Biochemist: The target is a peptidoglycan-binding protein from Streptomyces: MLREGAGGPEVVELQERLRQLAVYPGPEDGRYDTDVRDAVARYQRTYGVAGDPVGVYGAPTRASLESRTQAP

The starting binder is a nanobody, numbered sequentially along its chain: QLQLQESGPGLVKPSETLSLTCTVSGGSVSSENDIWGWIRQPPGKGLEWIGHIFDMGNTLYEPSLENRVTISVDTSKNQFSLKLSSVTAADTAVYYCVRGRLYSSDDHRGQGTLVTVSS

This is the structural model for those sequences.
């Protein structure tokens, strides 16, 4: 589970996948900031993901995003 | 092959509507796999997401812009558009159209067009 304040390689991968869908225009800097949180929320609303808090990259959101994007 | 090109007036007066068009070549705006969107970069600031259109007409907009923004598709011209009403100087930015695609490592962005809001 990743949320605002998280950092590191898993956040870089999240950012790269969100850029593939053009929901995240920011840098792939490995920082889960408010821009990443908002992008996760956009993804969740766009694809109807349930089971995670809004803007939180938990198991349901990860499974959905990984099924729709290519691993970096 | 896929190319995105922004077009529209570079100067807009306060309180008027900013109107931009993105022309798509080398692909189709009707593709069910694609998200078509707009982002912008105000002077000296980072990129800001404005909104996107997906799933044959569904839209999602940045909450702070939601009541001023409309994104639409013209399939006959293979274009999509941005309208942002009631502009102020805070809306001065370089505007980019973008494509997000399912199952692709690619993201595509136009070259950008500067829109200045000024009397």
């Amino acid at each position: 589970m990743l949320r605002e304040g998280a950092g590191g390689p898993e956040v870089v991968e999240l950012q790269e996948r969100l850029r593939q869908l053009a929901v995240y225009p920011g840098p792939e800097d490995g920082r889960y900031d408010t821009d990443v949180r908002d992008a996760v929320a956009r993804y969740q609303r766009t694809y109807g993901v349930a089971g995670d808090p809004v803007g939180v990259y938990g198991a349901p959101t990860r499974a959905s995003l990984e099924s729709r994007t290519q691993a970096p | 092959q896929l190319q995105l090109q922004e077009s529209g007036p570079g100067l807009v007066k306060p309180s008027e509507t900013l109107s931009l068009t993105c022309t798509v070549s080398g692909g189709s705006v009707s593709s069910e796999n694609d998200i078509w969107g707009w982002i912008r970069q105000p002077p000296g600031k980072g990129l800001e997401w404005i909104g996107h259109i997906f799933d044959m007409g569904n839209t999602l907009y940045e909450p702070s812009l939601e009541n001023r923004v409309t994104i639409s598709v013209d399939t006959s011209k293979n274009q999509f558009s941005l309208k942002l009403s009631s502009v102020t100087a805070a809306d001065t930015a370089v505007y980019y159209c973008v494509r997000g695609r399912l199952y692709s490592s690619d993201d595509h962005r136009g070259q950008g067009t500067l829109v200045t809001v000024s009397s």

Structural biologist: Every structure and binding outcome here is computed, and none is measured.

Biochemist: How do Leu60Thr, Gly100Tyr and Tyr103Phe together alter the binder's interaction with the target?

Structural biologist: Leu60 rests against target Arg42 and Arg45, Gly100 grazes target Gln20, Leu21 and Ala22, and Tyr103's backbone hydrogen-bonds to target Arg68 and Gln70. The predicted interaction is greatly diminished. No reliable pose emerges, and I can't single out one change. The starting design remains the current lead.

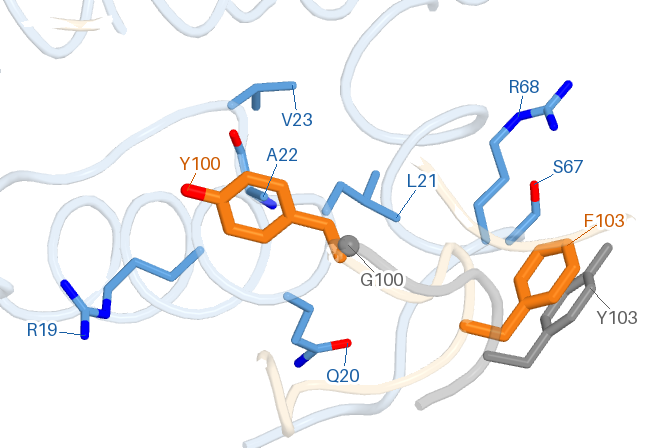
Tyr103Phe and Gly100Tyr are overlaid on the earlier pose, old side chains gray and new ones orange, with target residues including Gln20, Ala22 and Arg68 in blue. Only one of the repeated predictions is pictured each time, with dashes for its possible hydrogen bonds; the text goes by what most predictions agree on, which may be fewer bonds.

Biochemist: Does a design with Val98Tyr and Ser105His outperform the current lead?

Structural biologist: Val98 sits against target Ala22, while Ser105 skims target Gln20 and Gln70. This design is predicted to underperform badly, with no dependable placement. Tyrosine may be too large for position 98, though the pair leaves that open.

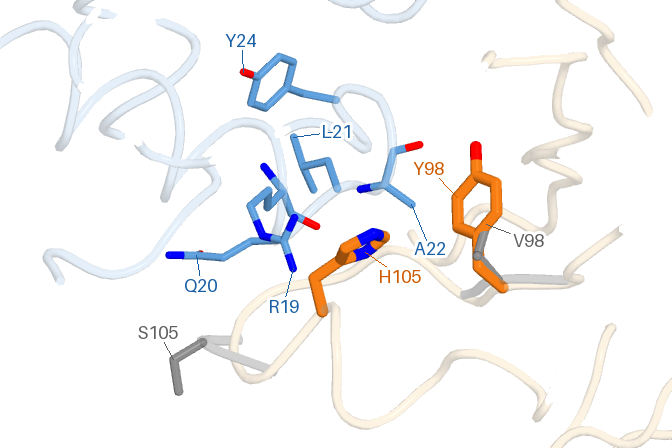
Ser105His and Val98Tyr are overlaid on the earlier pose beside target Gln20, Leu21 and Ala22.

Biochemist: Is binding better after Arg99Ile, in CDR3?

Structural biologist: Arg99 only brushes target Ala22. Predicted binding is better, yes, and this becomes the current lead. Isoleucine touches just as lightly, and contacts elsewhere with target Gln20, Val23 and Tyr47 are lost, so contacts don't explain the gain. Removing a positive charge may suit this arginine-rich site.

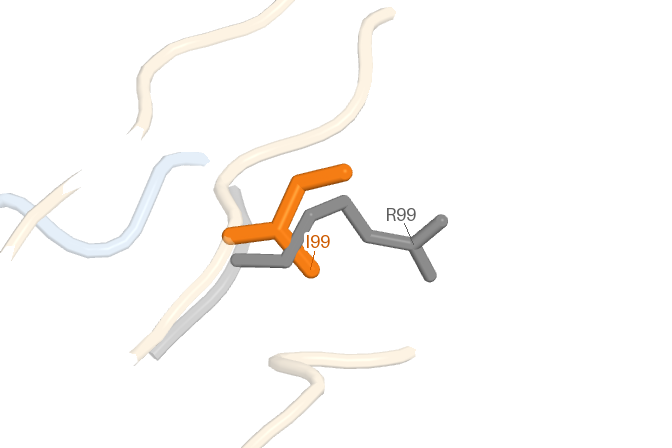
Arg99Ile is shown with no target residue close enough to draw.

Biochemist: Tell me whether Ile99Val, Ser104Tyr and Asp106Glu together affect binding.

Structural biologist: The old residues touch the target lightly: Ile99 at Ala22, Ser104 at Gln20 and Gln70, and Asp106 at Gln20. Predicted binding improves, so all three changes carry forward. Their contacts stay faint, while binder Trp49 regains its packing against target Val23. CDR3 may settle differently, but no single change earns the credit.

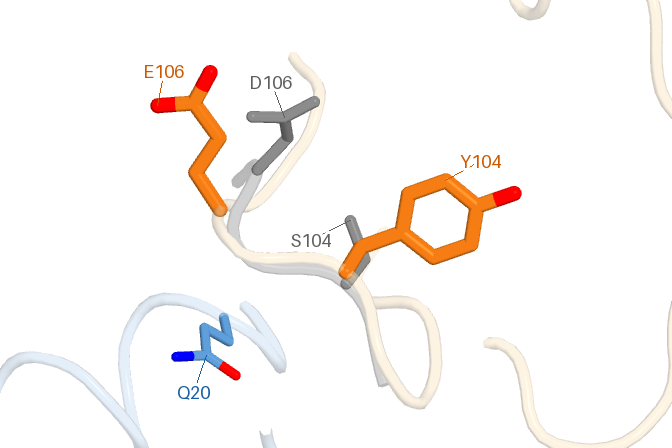
Ser104Tyr and Asp106Glu appear with target Gln20.

Biochemist: Were the binder to carry Phe54Ser and Ser105Arg, how would it fare?

Structural biologist: Phe54, in CDR2, lies against target Thr46, and Ser105 grazes target Gln20. It would likely fare far worse than the current lead. Its placement is uncertain; losing the aromatic ring is one possible cause.

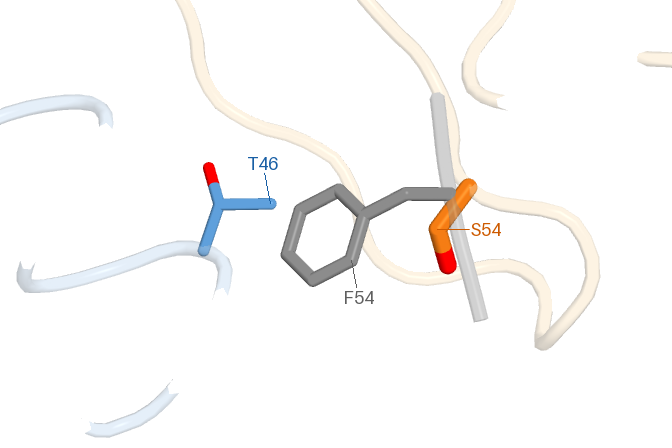
Phe54Ser is overlaid on the earlier pose beside target Thr46.

Biochemist: Say what Val99Arg with Ser105Arg does to the interaction.

Structural biologist: Val99 hardly touches target Ala22, and Ser105 hardly touches target Gln20. The modelled interaction loosens sharply. Arg99 stays peripheral and Arg105 reaches target Gln70, but binder Asp107 loses its packing against target Ala22. Added positive charge could be unfavorable at one or both positions.

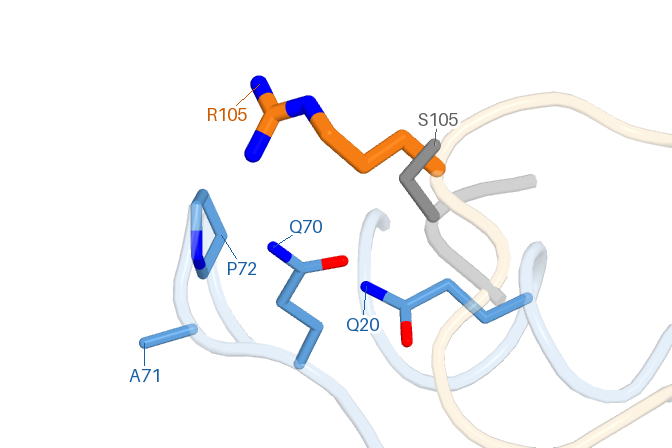
Ser105Arg appears with target Gln20, Gln70, Ala71 and Pro72.

Biochemist: How do Phe54Arg, Gly100Ile and Leu102Gly alter the interaction?

Structural biologist: Phe54 covers target Thr46, Gly100 skims target Gln20 through Ala22, and Leu102 leans on target Arg68. The predicted interaction is much diminished, with no trustworthy pose. Removing two hydrophobic side chains and adding bulk at a glycine could each contribute.

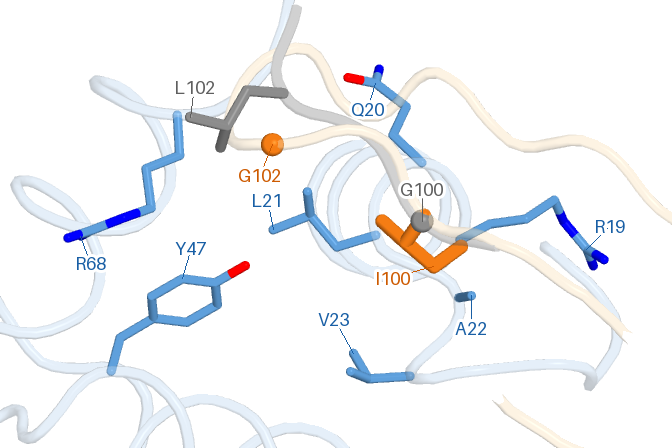
Gly100Ile and Leu102Gly are overlaid on the earlier pose near target Leu21, Ala22, Tyr47 and Arg68.

Biochemist: Is it fair to say Phe54Ser alone outperforms the current lead?

Structural biologist: That replaces the ring lying on target Thr46. No, it is predicted to underperform by a wide margin. Serine makes no lasting contact, binder Tyr103 loses its backbone hydrogen bond with target Arg68, and binder Asp107 comes off target Ala22. The ring probably helps seat the wider interface.

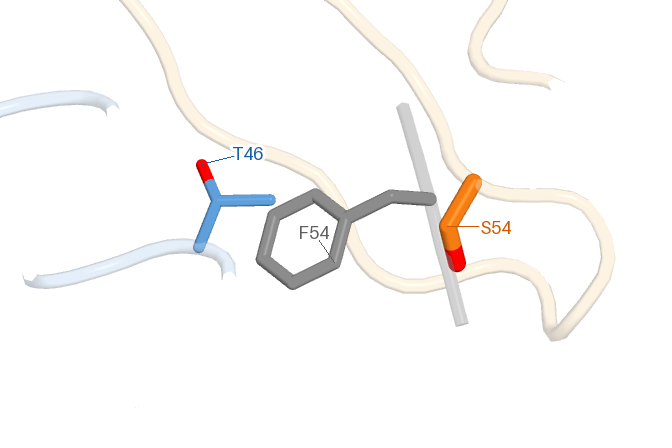
Phe54Ser appears with target Thr46.

Biochemist: Is binding better after Gly100Trp and Tyr104His, or not?

Structural biologist: Gly100 brushes target Gln20 through Ala22, and Tyr104 brushes target Gln20 and Gln70. Predicted binding is far worse, and no convincing pose emerges. Each design enlarging Gly100 has suffered, suggesting a need for little bulk or a flexible backbone, though each carries other changes too.

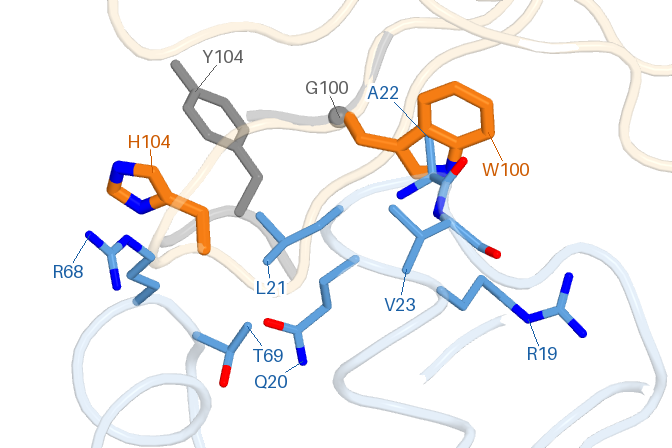
Gly100Trp and Tyr104His are overlaid on the earlier pose near target Gln20, Leu21, Ala22 and Arg68.

Biochemist: Do Asn33Trp and Leu102Trp affect binding?

Structural biologist: Asn33, in CDR1, just reaches target Tyr47, and Leu102 rests on target Arg68. Predicted binding appears about the same, so neither is kept. Trp33 finds no steady partner, while Trp102 spans target Tyr47 and Arg68. Position 102 seems to have room for a larger hydrophobic group, without evident benefit.

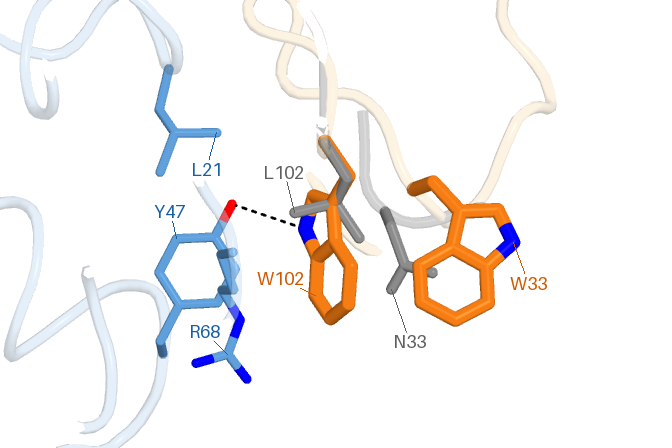
Leu102Trp and Asn33Trp appear with target Leu21, Tyr47 and Arg68.

Biochemist: How would a binder carrying Arg101Trp fare?

Structural biologist: Arg101, in CDR3, makes glancing contact with target Gln20 and Leu21. It would likely fare far worse than the current lead. Without a reliable pose, I can only suggest that a rigid ring fits poorly where flexible arginine can bend toward solvent.

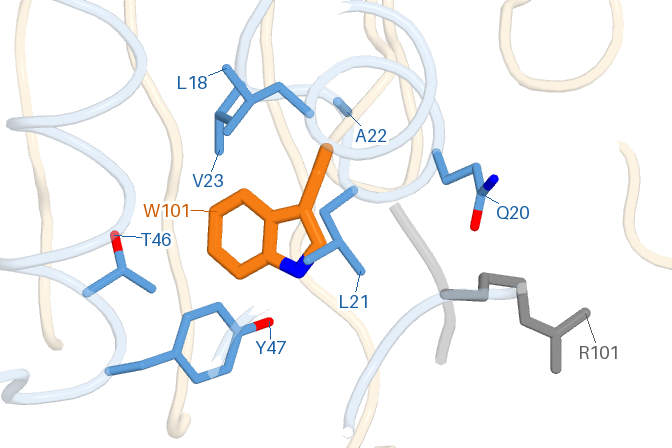
Arg101Trp is overlaid on the earlier pose near target Gln20, Leu21 and Tyr47.

Biochemist: What does Asn33Phe do to the interaction?

Structural biologist: Asn33 only grazes target Tyr47. Nothing notable happens; the predicted interaction holds and the current lead stays. Like tryptophan, phenylalanine makes no persistent contact, so this position probably lies outside the working interface.

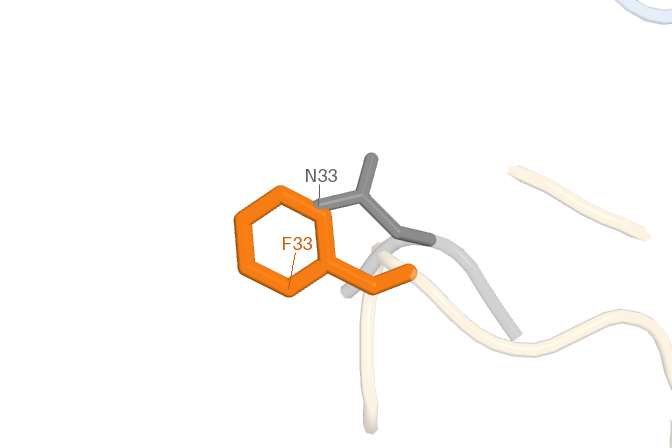
Asn33Phe is shown with no target residue near enough to draw.

Biochemist: How does Val98Tyr by itself alter the interaction?

Structural biologist: Val98 nestles against target Ala22. The predicted interaction is greatly diminished, again without a settled pose. Tyrosine alone therefore suffices for that drop, probably by crowding a space suited to a small hydrophobic side chain.

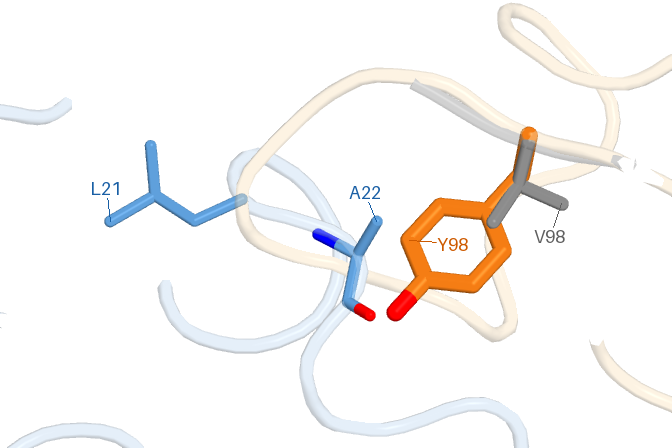
Val98Tyr is overlaid on the earlier pose beside target Leu21 and Ala22.

Biochemist: Does Ser105Arg alone outperform the current lead?

Structural biologist: Ser105 lightly touches target Gln20. No, predicted performance is on par, so serine stays. Arginine lies against target Gln70 and Pro72 and hydrogen-bonds to the backbone of target Ala71, so extra contacts need not help. Its neutrality also points to Val99Arg as the likely liability in their earlier pairing.

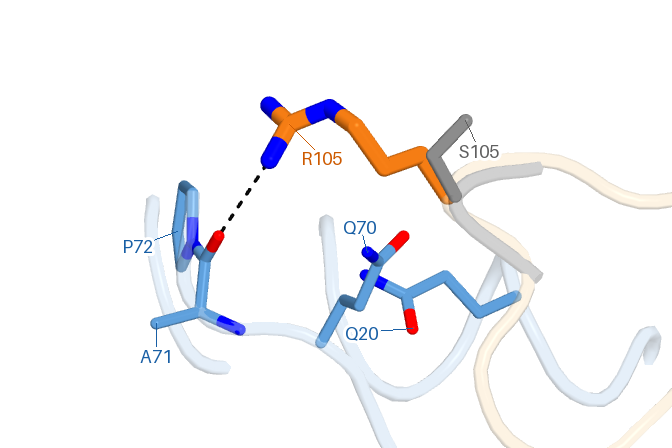
Ser105Arg is shown beside target Gln20, Gln70, Ala71 and Pro72.

Biochemist: Is binding better after Ile35Val, Tyr103Trp and Ser105Asn?

Structural biologist: Ile35, in CDR1, meets target Thr46 and Tyr47. Tyr103 holds target Arg68 and Gln70, and Ser105 skims target Gln20. Predicted binding is much worse, with no credible placement. Trimming Ile35 or enlarging Tyr103 might spoil the fit, but their effects can't be separated.

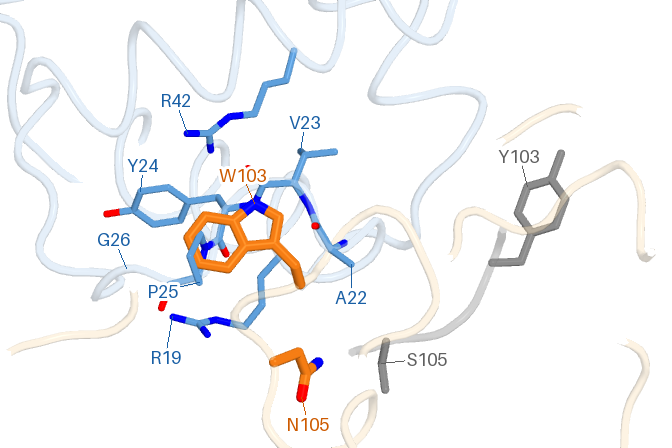
Tyr103Trp and Ser105Asn are overlaid on the earlier pose with target Arg19, Ala22, Pro25 and Arg42.

Biochemist: Tell me whether Phe54Tyr with Leu60Val affects binding.

Structural biologist: Both are in CDR2, facing a target helix: Phe54 meets its Thr46, and Leu60 its Arg42 and Arg45. Predicted binding weakens. Tyr54 keeps the ring's contact, but Val60 reaches only target Arg45. The shorter side chain may be responsible, though the added hydroxyl could matter too.

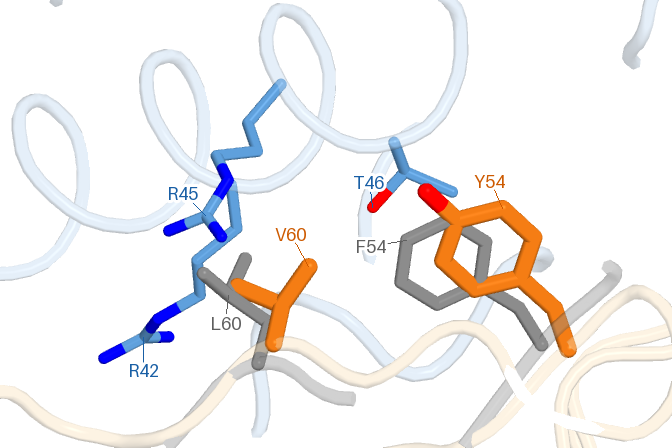
Leu60Val and Phe54Tyr appear with target Arg42, Arg45 and Thr46.

Biochemist: Were the binder to carry Leu60Tyr, how would it fare?

Structural biologist: Leu60 bridges target Arg42 and Arg45. It would likely fare far worse than the current lead. Tyrosine still touches both, so the contacts don't explain it. Leucine's shape may better match the arginines' hydrocarbon stems.

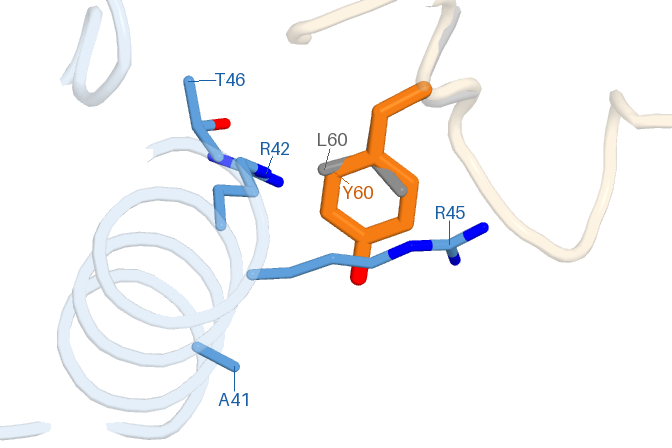
Leu60Tyr appears with target Ala41, Arg42, Arg45 and Thr46.

Biochemist: Say what Tyr104His with Glu106Asp does to the interaction.

Structural biologist: Tyr104 grazes target Gln20 and Gln70, and Glu106 grazes target Gln20. The predicted interaction tightens, making this the current lead. His104 stays in light contact, while Asp106 now rests against target Arg19. An acid beside that arginine plausibly helps, though neither change is isolated. His104's acceptance here also makes Gly100Trp the likelier culprit in their earlier pairing.

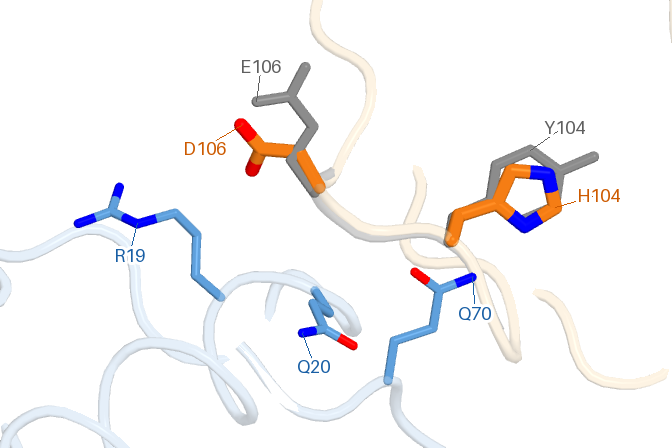
Glu106Asp and Tyr104His appear with target Arg19, Gln20 and Gln70.

Biochemist: Which design is best overall?

Structural biologist: That last one: QLQLQESGPGLVKPSETLSLTCTVSGGSVSSENDIWGWIRQPPGKGLEWIGHIFDMGNTLYEPSLENRVTISVDTSKNQFSLKLSSVTAADTAVYYCVVGRLYHSDDHRGQGTLVTVSS

It has a confidently modelled interface and is predicted to bind far better than the start. Position 106 is back to aspartate, so the net changes are Arg99Val and Ser104His, both at lightly touching positions.

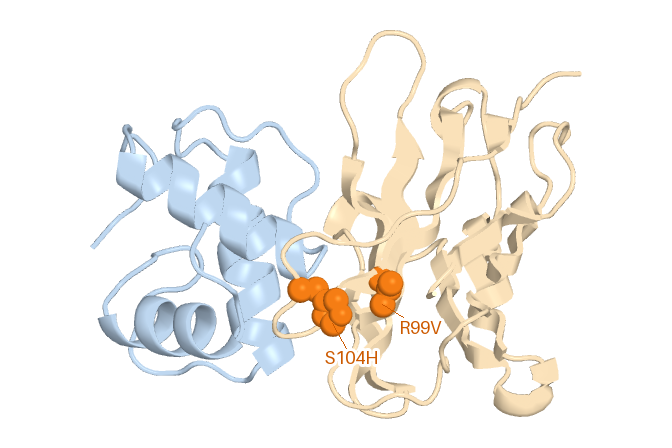
The whole final complex shows the target in pale blue and the binder in pale orange, with side chains differing from the start as orange spheres.

Biochemist: What does this target want from a binder?

Structural biologist: The predictions favor well-fitted hydrophobic side chains along the target helix: binder Phe54 on its Thr46, Leu60 across its Arg42 and Arg45, and Ile35 on its Tyr47. Binder His52 hydrogen-bonds to target Thr46, binder Glu62 forms a salt bridge with target Arg42, and framework Ile39, Leu47 and Trp49 gather around target Pro25, though no design varies these residues.

In CDR3, they favor compact Val98 against target Ala22, valine or isoleucine at 99, probably glycine at 100, and leucine or tryptophan at 102 against target Arg68. Binder Tyr103 adds packing and hydrogen bonds around target Ser67, Arg68 and Gln70, while binder Asp106 and Asp107 meet target Arg19 and Ala22, respectively.

They disfavor large rings at binder positions 98 and 101, arginine at 99, serine at 54 and tyrosine at 60. Aromatics at 33 and arginine at 105 are tolerated but bring no predicted gain.